Client: How does a small helical binder grip exposed strands where greasy side chains sit among acids and bases? The target is a GCN5-related N-acetyltransferase from Marinomonas.

Target sequence: MTPILRTTELIDIDKITALNCMSNPFPWSDRLIKESILNRVSWVLESTSNDSDDGKVVAWLVASSICGQSELELVLVDKAERRKGYAESLLLVWKQWALEHQHDELQLEVRESNNGAIRLYKKMGFEEVGRRKNYYTNDSGKEAACLMSLFLK

Starting binder, 85 residues: MNEADLAEILSPEAVALIVALYENPELRTFEALYELADILEAHGHPDLAAEIREIVDDAIEDGESPDSAYHLVHRAVKHYLLENR

Structure prediction before any mutation:
Amino acid sequence: MTPILRTTELIDIDKITALNCMSNPFPWSDRLIKESILNRVSWVLESTSNDSDDGKVVAWLVASSICGQSELELVLVDKAERRKGYAESLLLVWKQWALEHQHDELQLEVRESNNGAIRLYKKMGFEEVGRRKNYYTNDSGKEAACLMSLFLK
Amino acid sequence: MNEADLAEILSPEAVALIVALYENPELRTFEALYELADILEAHGHPDLAAEIREIVDDAIEDGESPDSAYHLVHRAVKHYLLENR
């Protein structure tokens, strides 16, 4: 069953909170989720329930925009729904939105150990522009961030 | 968030330098990045200034280019802006 891709709405808060709780290793606070829906650009992939209003949000992407540059703040996919291309679908919508809104560049940071995400971002056309030592915390200490950009102009 | 919004948070002087460095890669020198930190400290942003100086100090120690340091500084400033909007 193909989920519905759409712009996030305030009524999605509880479903996004559930996704965040279950599938985000570094969960955002409820306040940050609500504030992000109100003040940032974001999209959901919503699965449909065949028998109720019980659809769930299976993926969420949120990005900020400052002066023609958009930064990925978070992309979440339900743990049970991974490897179905959902992250890529959301990233493509974000890129299309940025092009339509005359952005110069897309930006993101990712843990240097997150090889799966890095491969996906490179497939999308992102390239590494720097590394920030000791940016993230992990079980064995600290880990660098890989800073990536997609230049649209 | 537009340029006027950034100037209200950081100062017009800081934003002018940020814009110049973004638009003109040849201006991305270690000296310019330290100047940005000095401006930000003078306008009430000492934690951001300290972070910028740490980034630049590390880049010099590691033999990295000023352009590479610029990208890290640029991201640190944007993260700071999102936290203080």

Consultant: It has to cover the nonpolar patches while giving the charges partners. The binder's helix 5 lies across target Ile66, Glu109 and Leu147, and helix 4 faces target Arg132. All structures and outcomes here are model predictions, not measurements.

Client: With that as the baseline, would Glu3Pro plus Leu81Phe make the binder better?

Consultant: Probably not; it looks far worse. Binder Glu3 in helix 1 only grazes target Cys67, as Leu81 in helix 5 does target Ile66. The mutant has no reliable placement. Proline could disturb the helix or phenylalanine crowd the interface, but neither swap is isolated.

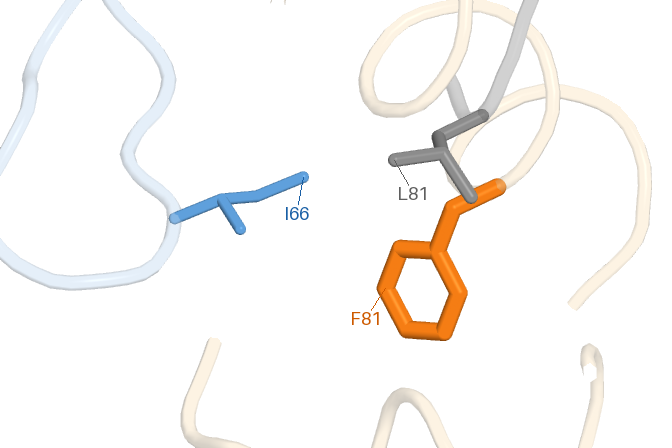
Leu81Phe beside target Ile66, with the old side chain gray, the new one orange and target residues blue. These views use one predicted model apiece and draw its polar contacts as dashes; the text counts only contacts that most of the models share.

Client: If Glu51Leu and Leu81Phe were made, would predicted binding suffer?

Consultant: Yes, predicted binding suffers badly. Binder Glu51 in helix 4 forms a salt bridge with target Arg132, which leucine cannot do, and the mutant finds no dependable pose. Leu81Phe is common to both losses, though, so the blame remains uncertain.

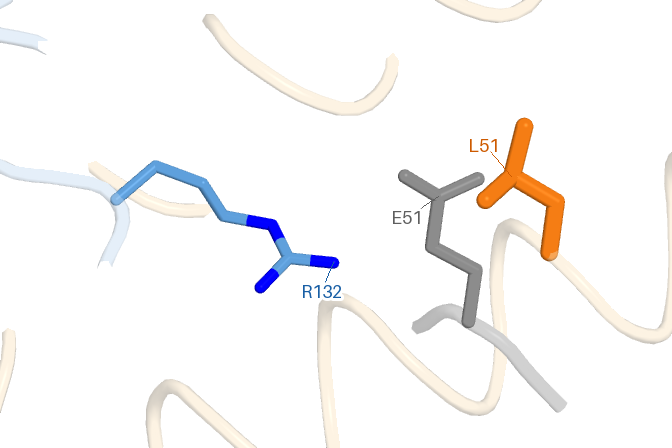
Glu51Leu beside target Arg132.

Client: Could you help me understand how Asn2Tyr affects recognition?

Consultant: Predicted recognition improves greatly. In the binder's opening loop, Asn2 hardly reaches target Cys67, whereas the broad tyrosine ring rests against it. The pose also shifts. Binder Asp5 now meets target Ile66 and Cys67 and hydrogen-bonds to the Cys67 backbone, while binder Met1 and Leu6 leave Ile66 and Met1 loses its backbone bond to Cys67. The gain may owe as much to this reseating as to the ring. This mutant becomes the baseline.

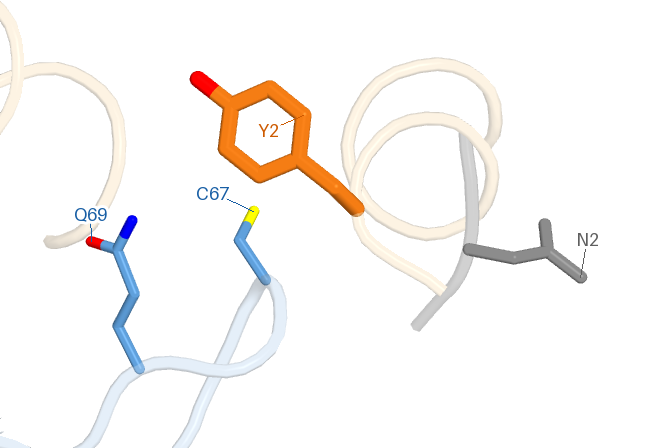
Asn2Tyr near target Cys67 and Gln69, with the old binder laid onto the new pose.

Client: What do Arg75Ser and Leu82Ile do to the strength of the complex?

Consultant: They are predicted to weaken it sharply. Both lie in helix 5. Binder Arg75 forms salt bridges with target Glu71 and Glu109 and leans on Leu147, while binder Leu82 covers target Ile66. No trustworthy pose remains. Serine lacks arginine's reach and charge, a plausible cause, but isoleucine's different branching could also matter.

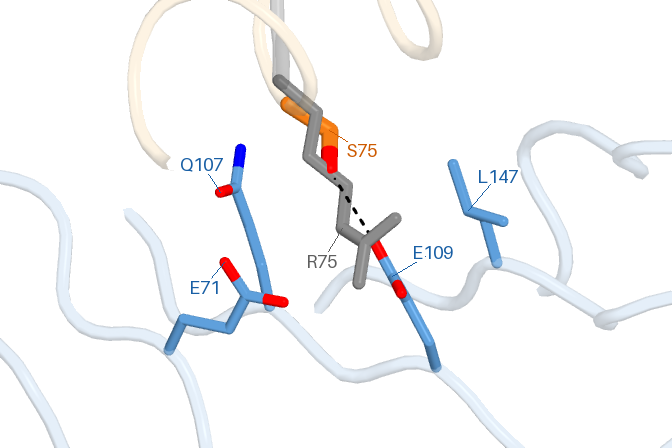
Arg75Ser among target Glu71, Gln107, Glu109 and Leu147.

Client: Is the mutant with Tyr2Asn and His71Tyr predicted to bind more weakly than the baseline, or more strongly?

Consultant: Much more weakly, most likely. Binder His71 in helix 5 sits against target Val129, and tyrosine reaches Phe151 as well. The restored Asn2 touches target Cys67 and bonds to it backbone to backbone. Elsewhere polar contacts are traded, with binder Asp58 losing its salt bridge to target Arg132 and binder Ser68 its bond to the target Arg131 backbone. Giving up the helpful tyrosine at position 2 confounds any verdict on Tyr71.

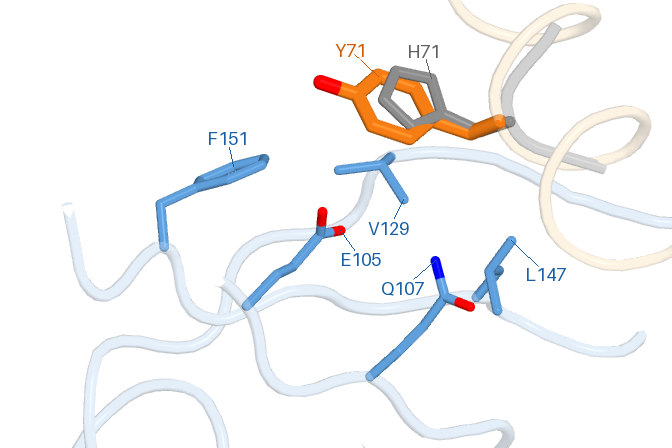
His71Tyr with target Val129, Phe151 and their neighbours.

Client: Would His74Trp make the binder better?

Consultant: Probably not; it looks about the same. Binder His74 in helix 5 just brushes target Gln69. Tryptophan, with its larger ring and NH donor, covers target Cys67 and Gln69 and hydrogen-bonds to the latter. Binder Lys78 moves from Gln69 to Cys67, and binder Tyr22 gains a bond to Gln69. The added contact brings no clear gain, so the baseline keeps His74.

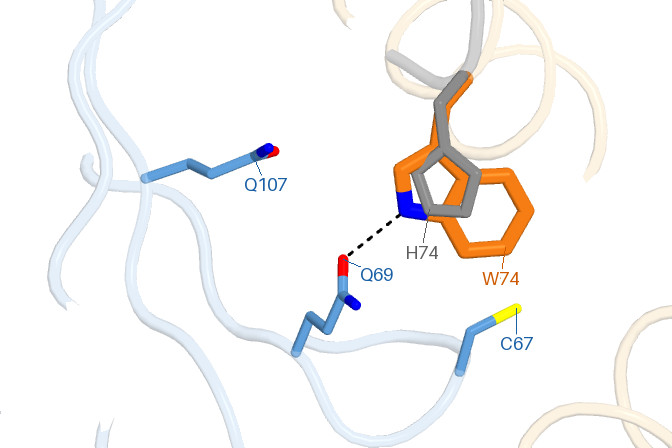
His74Trp near target Cys67, Gln69 and Gln107.

Client: If Ile55Gly were made, would binding be expected to suffer?

Consultant: Yes, heavily, by the prediction. Binder Ile55 only skims target Arg132, yet the mutant cannot be placed with confidence. So slight a contact hardly explains that; glycine may instead destabilise helix 4.

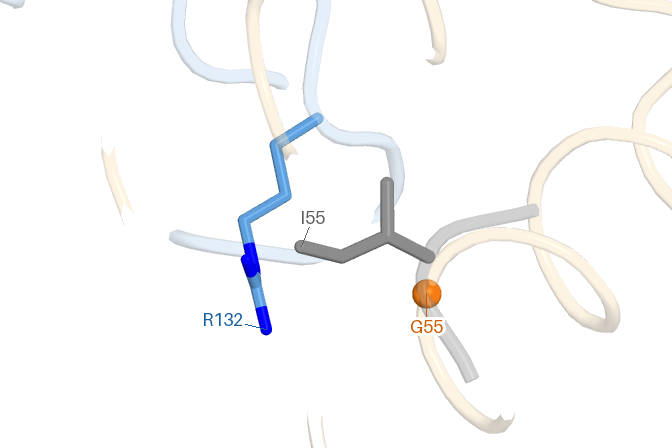
Ile55Gly beside target Arg132.

Client: I wonder how Leu6Arg with Leu82Phe affects recognition.

Consultant: Recognition is expected to suffer greatly. Binder Leu6 in helix 1 rests on target Cys67, and Leu82 on target Ile66. With a charge replacing one nonpolar contact and a bulky ring the other, the pose becomes uncertain. Either swap could be responsible.

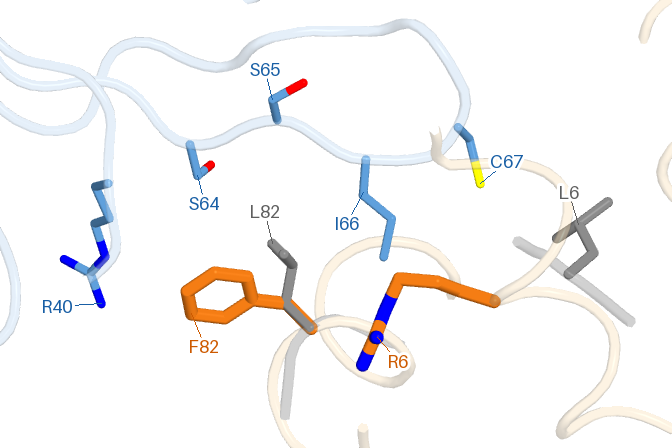
Leu6Arg and Leu82Phe near target Ser64, Ile66 and Cys67, with the mutant laid onto the earlier pose.

Client: What does Leu82Thr do to the strength of the complex?

Consultant: It weakens it severely in the model. Leucine's contact with target Ile66 gives way to no credible pose at all. Threonine is shorter, more polar and less suited to a helix. The isoleucine and phenylalanine mutants also lose, albeit with partner swaps, so I infer that leucine's particular shape suits this spot.

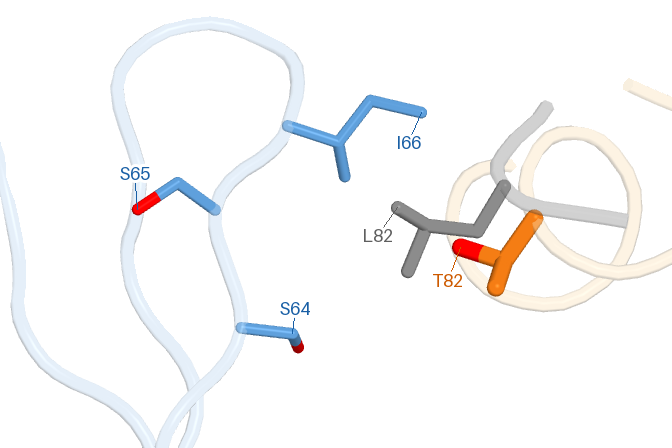
Leu82Thr beside target Ser64, Ser65 and Ile66.

Client: Is Glu64Met expected to bind more weakly than the baseline, or more strongly?

Consultant: Far more weakly, most likely. Binder Glu64, in the loop before helix 5, forms a salt bridge with target Lys133. The methionine mutant has no settled pose, perhaps because a neutral, greasy chain is a poor match for this basic stretch.

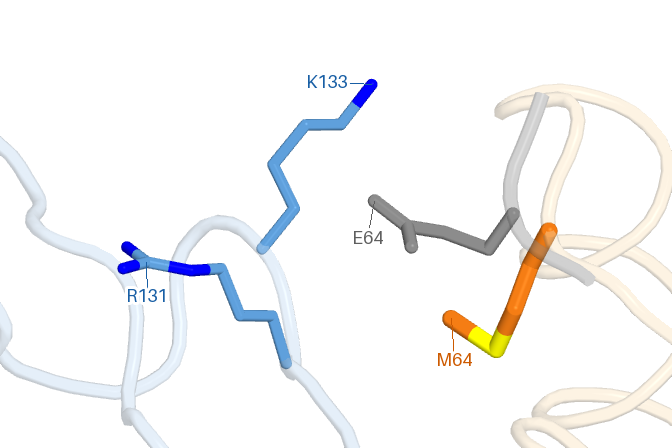
Glu64Met near target Arg131 and Lys133.

Client: Would Ser68Lys make the binder better?

Consultant: Probably not; it looks much worse. Binder Ser68, early in helix 5, hydrogen-bonds to the backbone of target Arg131. With lysine, the model cannot dock the binder convincingly. A small hydroxyl can approach a strand closely, while a long cation may be crowded and repelled by the target's arginines.

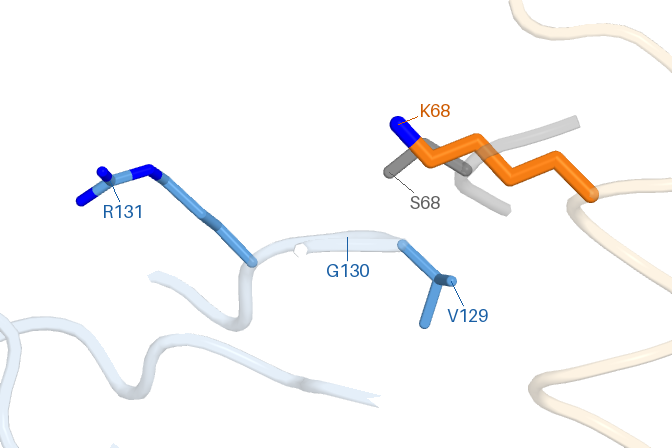
Ser68Lys beside target Val129, Gly130 and Arg131.

Client: If Tyr2Asn and Leu72Met were made, would modelled binding suffer?

Consultant: Yes, a large drop is predicted. Binder Leu72 in helix 5 contacts target Arg132 and Leu147, and flexible methionine adds Arg131. But Asn2 scarcely meets target Cys67, and the pose shifts: binder Asp5 loses its hold on target Ile66 and Cys67, and binder Met1 returns there. That resembles the starting arrangement, so the loss need not come from methionine.

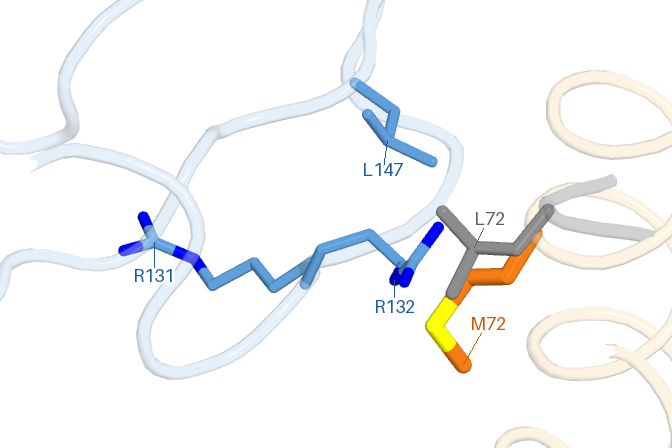
Leu72Met among target Arg131, Arg132 and Leu147.

Client: Help me understand the effect of Tyr2Asn with His74Trp on recognition.

Consultant: Recognition improves in the prediction. Binder Trp74 again covers target Cys67 and Gln69, hydrogen-bonding to Gln69 where histidine hardly touches it. Asn2 keeps contact with Cys67 and adds a backbone-to-backbone bond, and binder Met1 gains a hydrogen bond through backbone to target Asp104. Since tryptophan makes little difference alongside Tyr2, the two positions seem interdependent, perhaps because both rings seek the surface around Cys67. Both swaps carry forward into the new baseline.

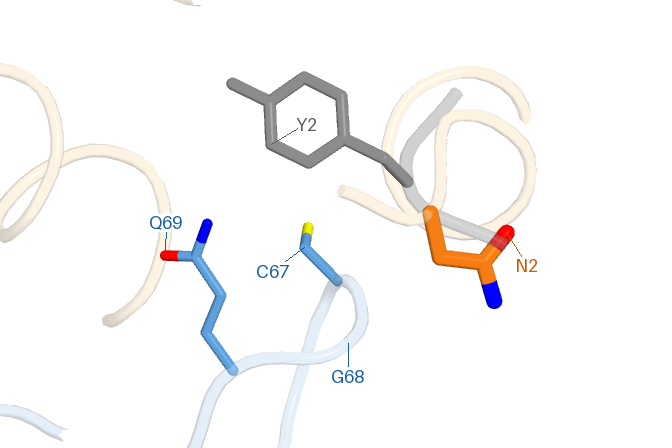
Tyr2Asn beside target Cys67, Gly68 and Gln69.

Client: What does His71Tyr alone do to the strength of this complex?

Consultant: It weakens it markedly, the model suggests. Tyrosine keeps histidine's contact with target Val129 and adds Phe151, while binder Lys78 picks up target Gln69. These contacts don't explain the loss, but this time it belongs to that swap alone.

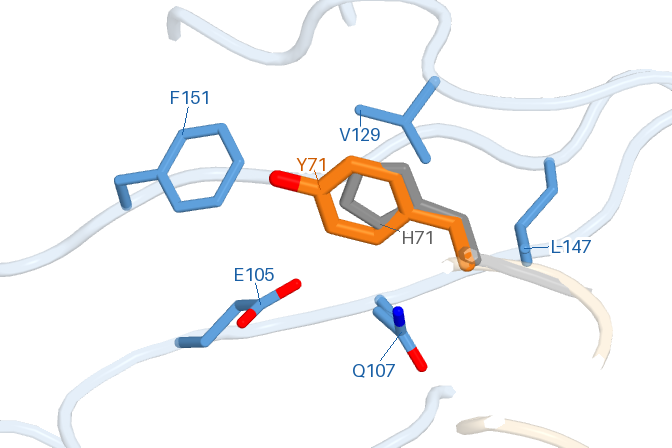
His71Tyr near target Val129, Leu147 and Phe151.

Client: Is His71Tyr with Trp74Gln predicted to bind more weakly than the baseline, or more strongly?

Consultant: Much more weakly, most likely. Binder Tyr71 again spans target Val129 and Phe151. Glutamine hydrogen-bonds to target Gln107 but gives up tryptophan's cover of Cys67 and Gln69. Binder Leu72 also slips from target Leu147 to Arg132, and binder Arg75 lies less closely against target Glu109. Tyr71 is costly by itself, so glutamine's share is unclear.

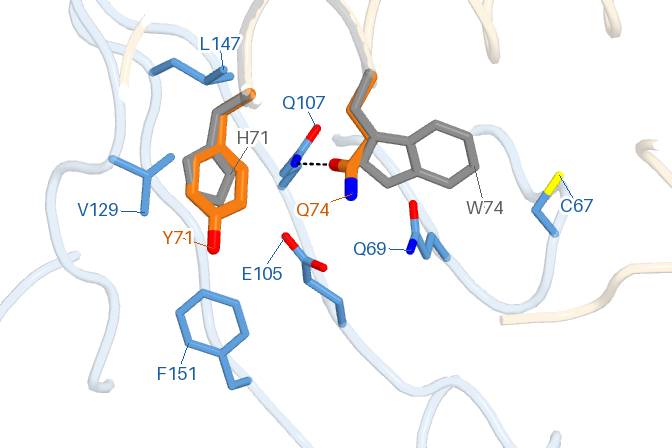
His71Tyr and Trp74Gln with target Cys67, Gln69, Gln107, Val129 and Phe151.

Client: Would Leu72Ile make the binder better?

Consultant: Probably not; it looks far worse. Binder Leu72 rests on target Leu147, and isoleucine touches Arg131 and Arg132 too. Binder Glu51 regains its salt bridge with Arg132, but at the far end Asn2 loses target Cys67, and binder Met1 trades target Asp104 for Cys67. As with methionine, wider contact comes with a poorer result, so a changed shape here may unsettle the rest of the interface.

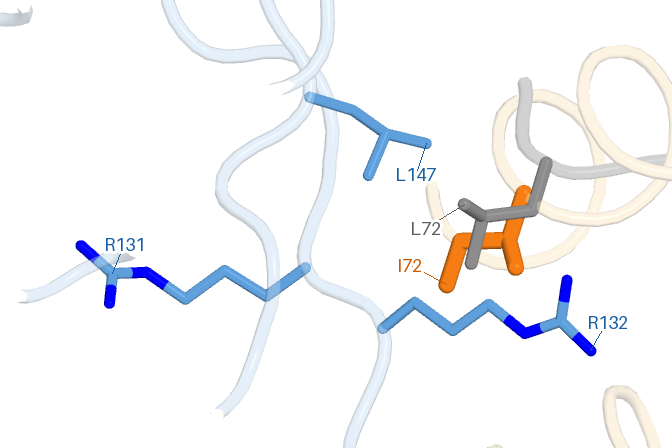
Leu72Ile among target Arg131, Arg132 and Leu147.

Client: Which design comes out best overall?

Consultant: The one with Asn2 restored and Trp74 in place. It differs from the start only by His74Trp, yet is predicted to bind far better, with a confidently modelled interface.

Final sequence: MNEADLAEILSPEAVALIVALYENPELRTFEALYELADILEAHGHPDLAAEIREIVDDAIEDGESPDSAYHLVWRAVKHYLLENR

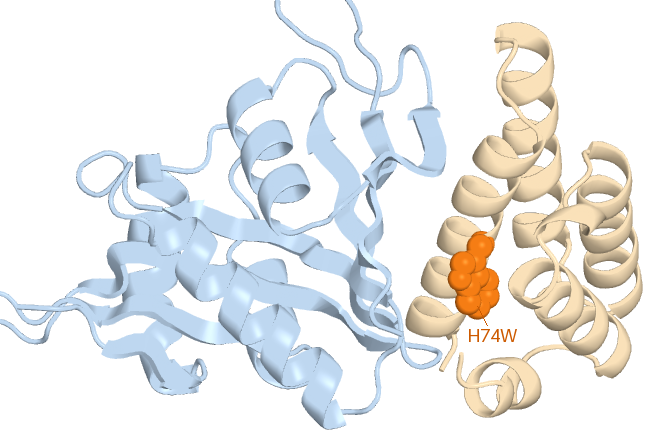
The final complex, with the target pale blue, the binder pale orange and the changed side chain as orange spheres.

Client: So what does this target want from a binder?

Consultant: The predictions favor an interface carried by helix 5. At binder position 74 they favor a large aromatic with a hydrogen-bond donor over target Cys67 and Gln69, paired with asparagine at position 2. They favor keeping leucine at 82 against target Ile66 and at 72 against target Leu147, and histidine at 71 against target Val129. Binder Arg75 supplies a long cation for target Glu71 and Glu109, although its swap is never isolated. Along the target's basic stretch, Arg131 to Lys133, they favor a small hydroxyl at binder position 68 and an acid at 64.

They disfavor glycine at binder position 55, methionine at 64, lysine at 68, tyrosine at 71, isoleucine at 72 and threonine at 82. Touching more of the target is not enough, and a swap that changes little in one baseline can matter greatly in another.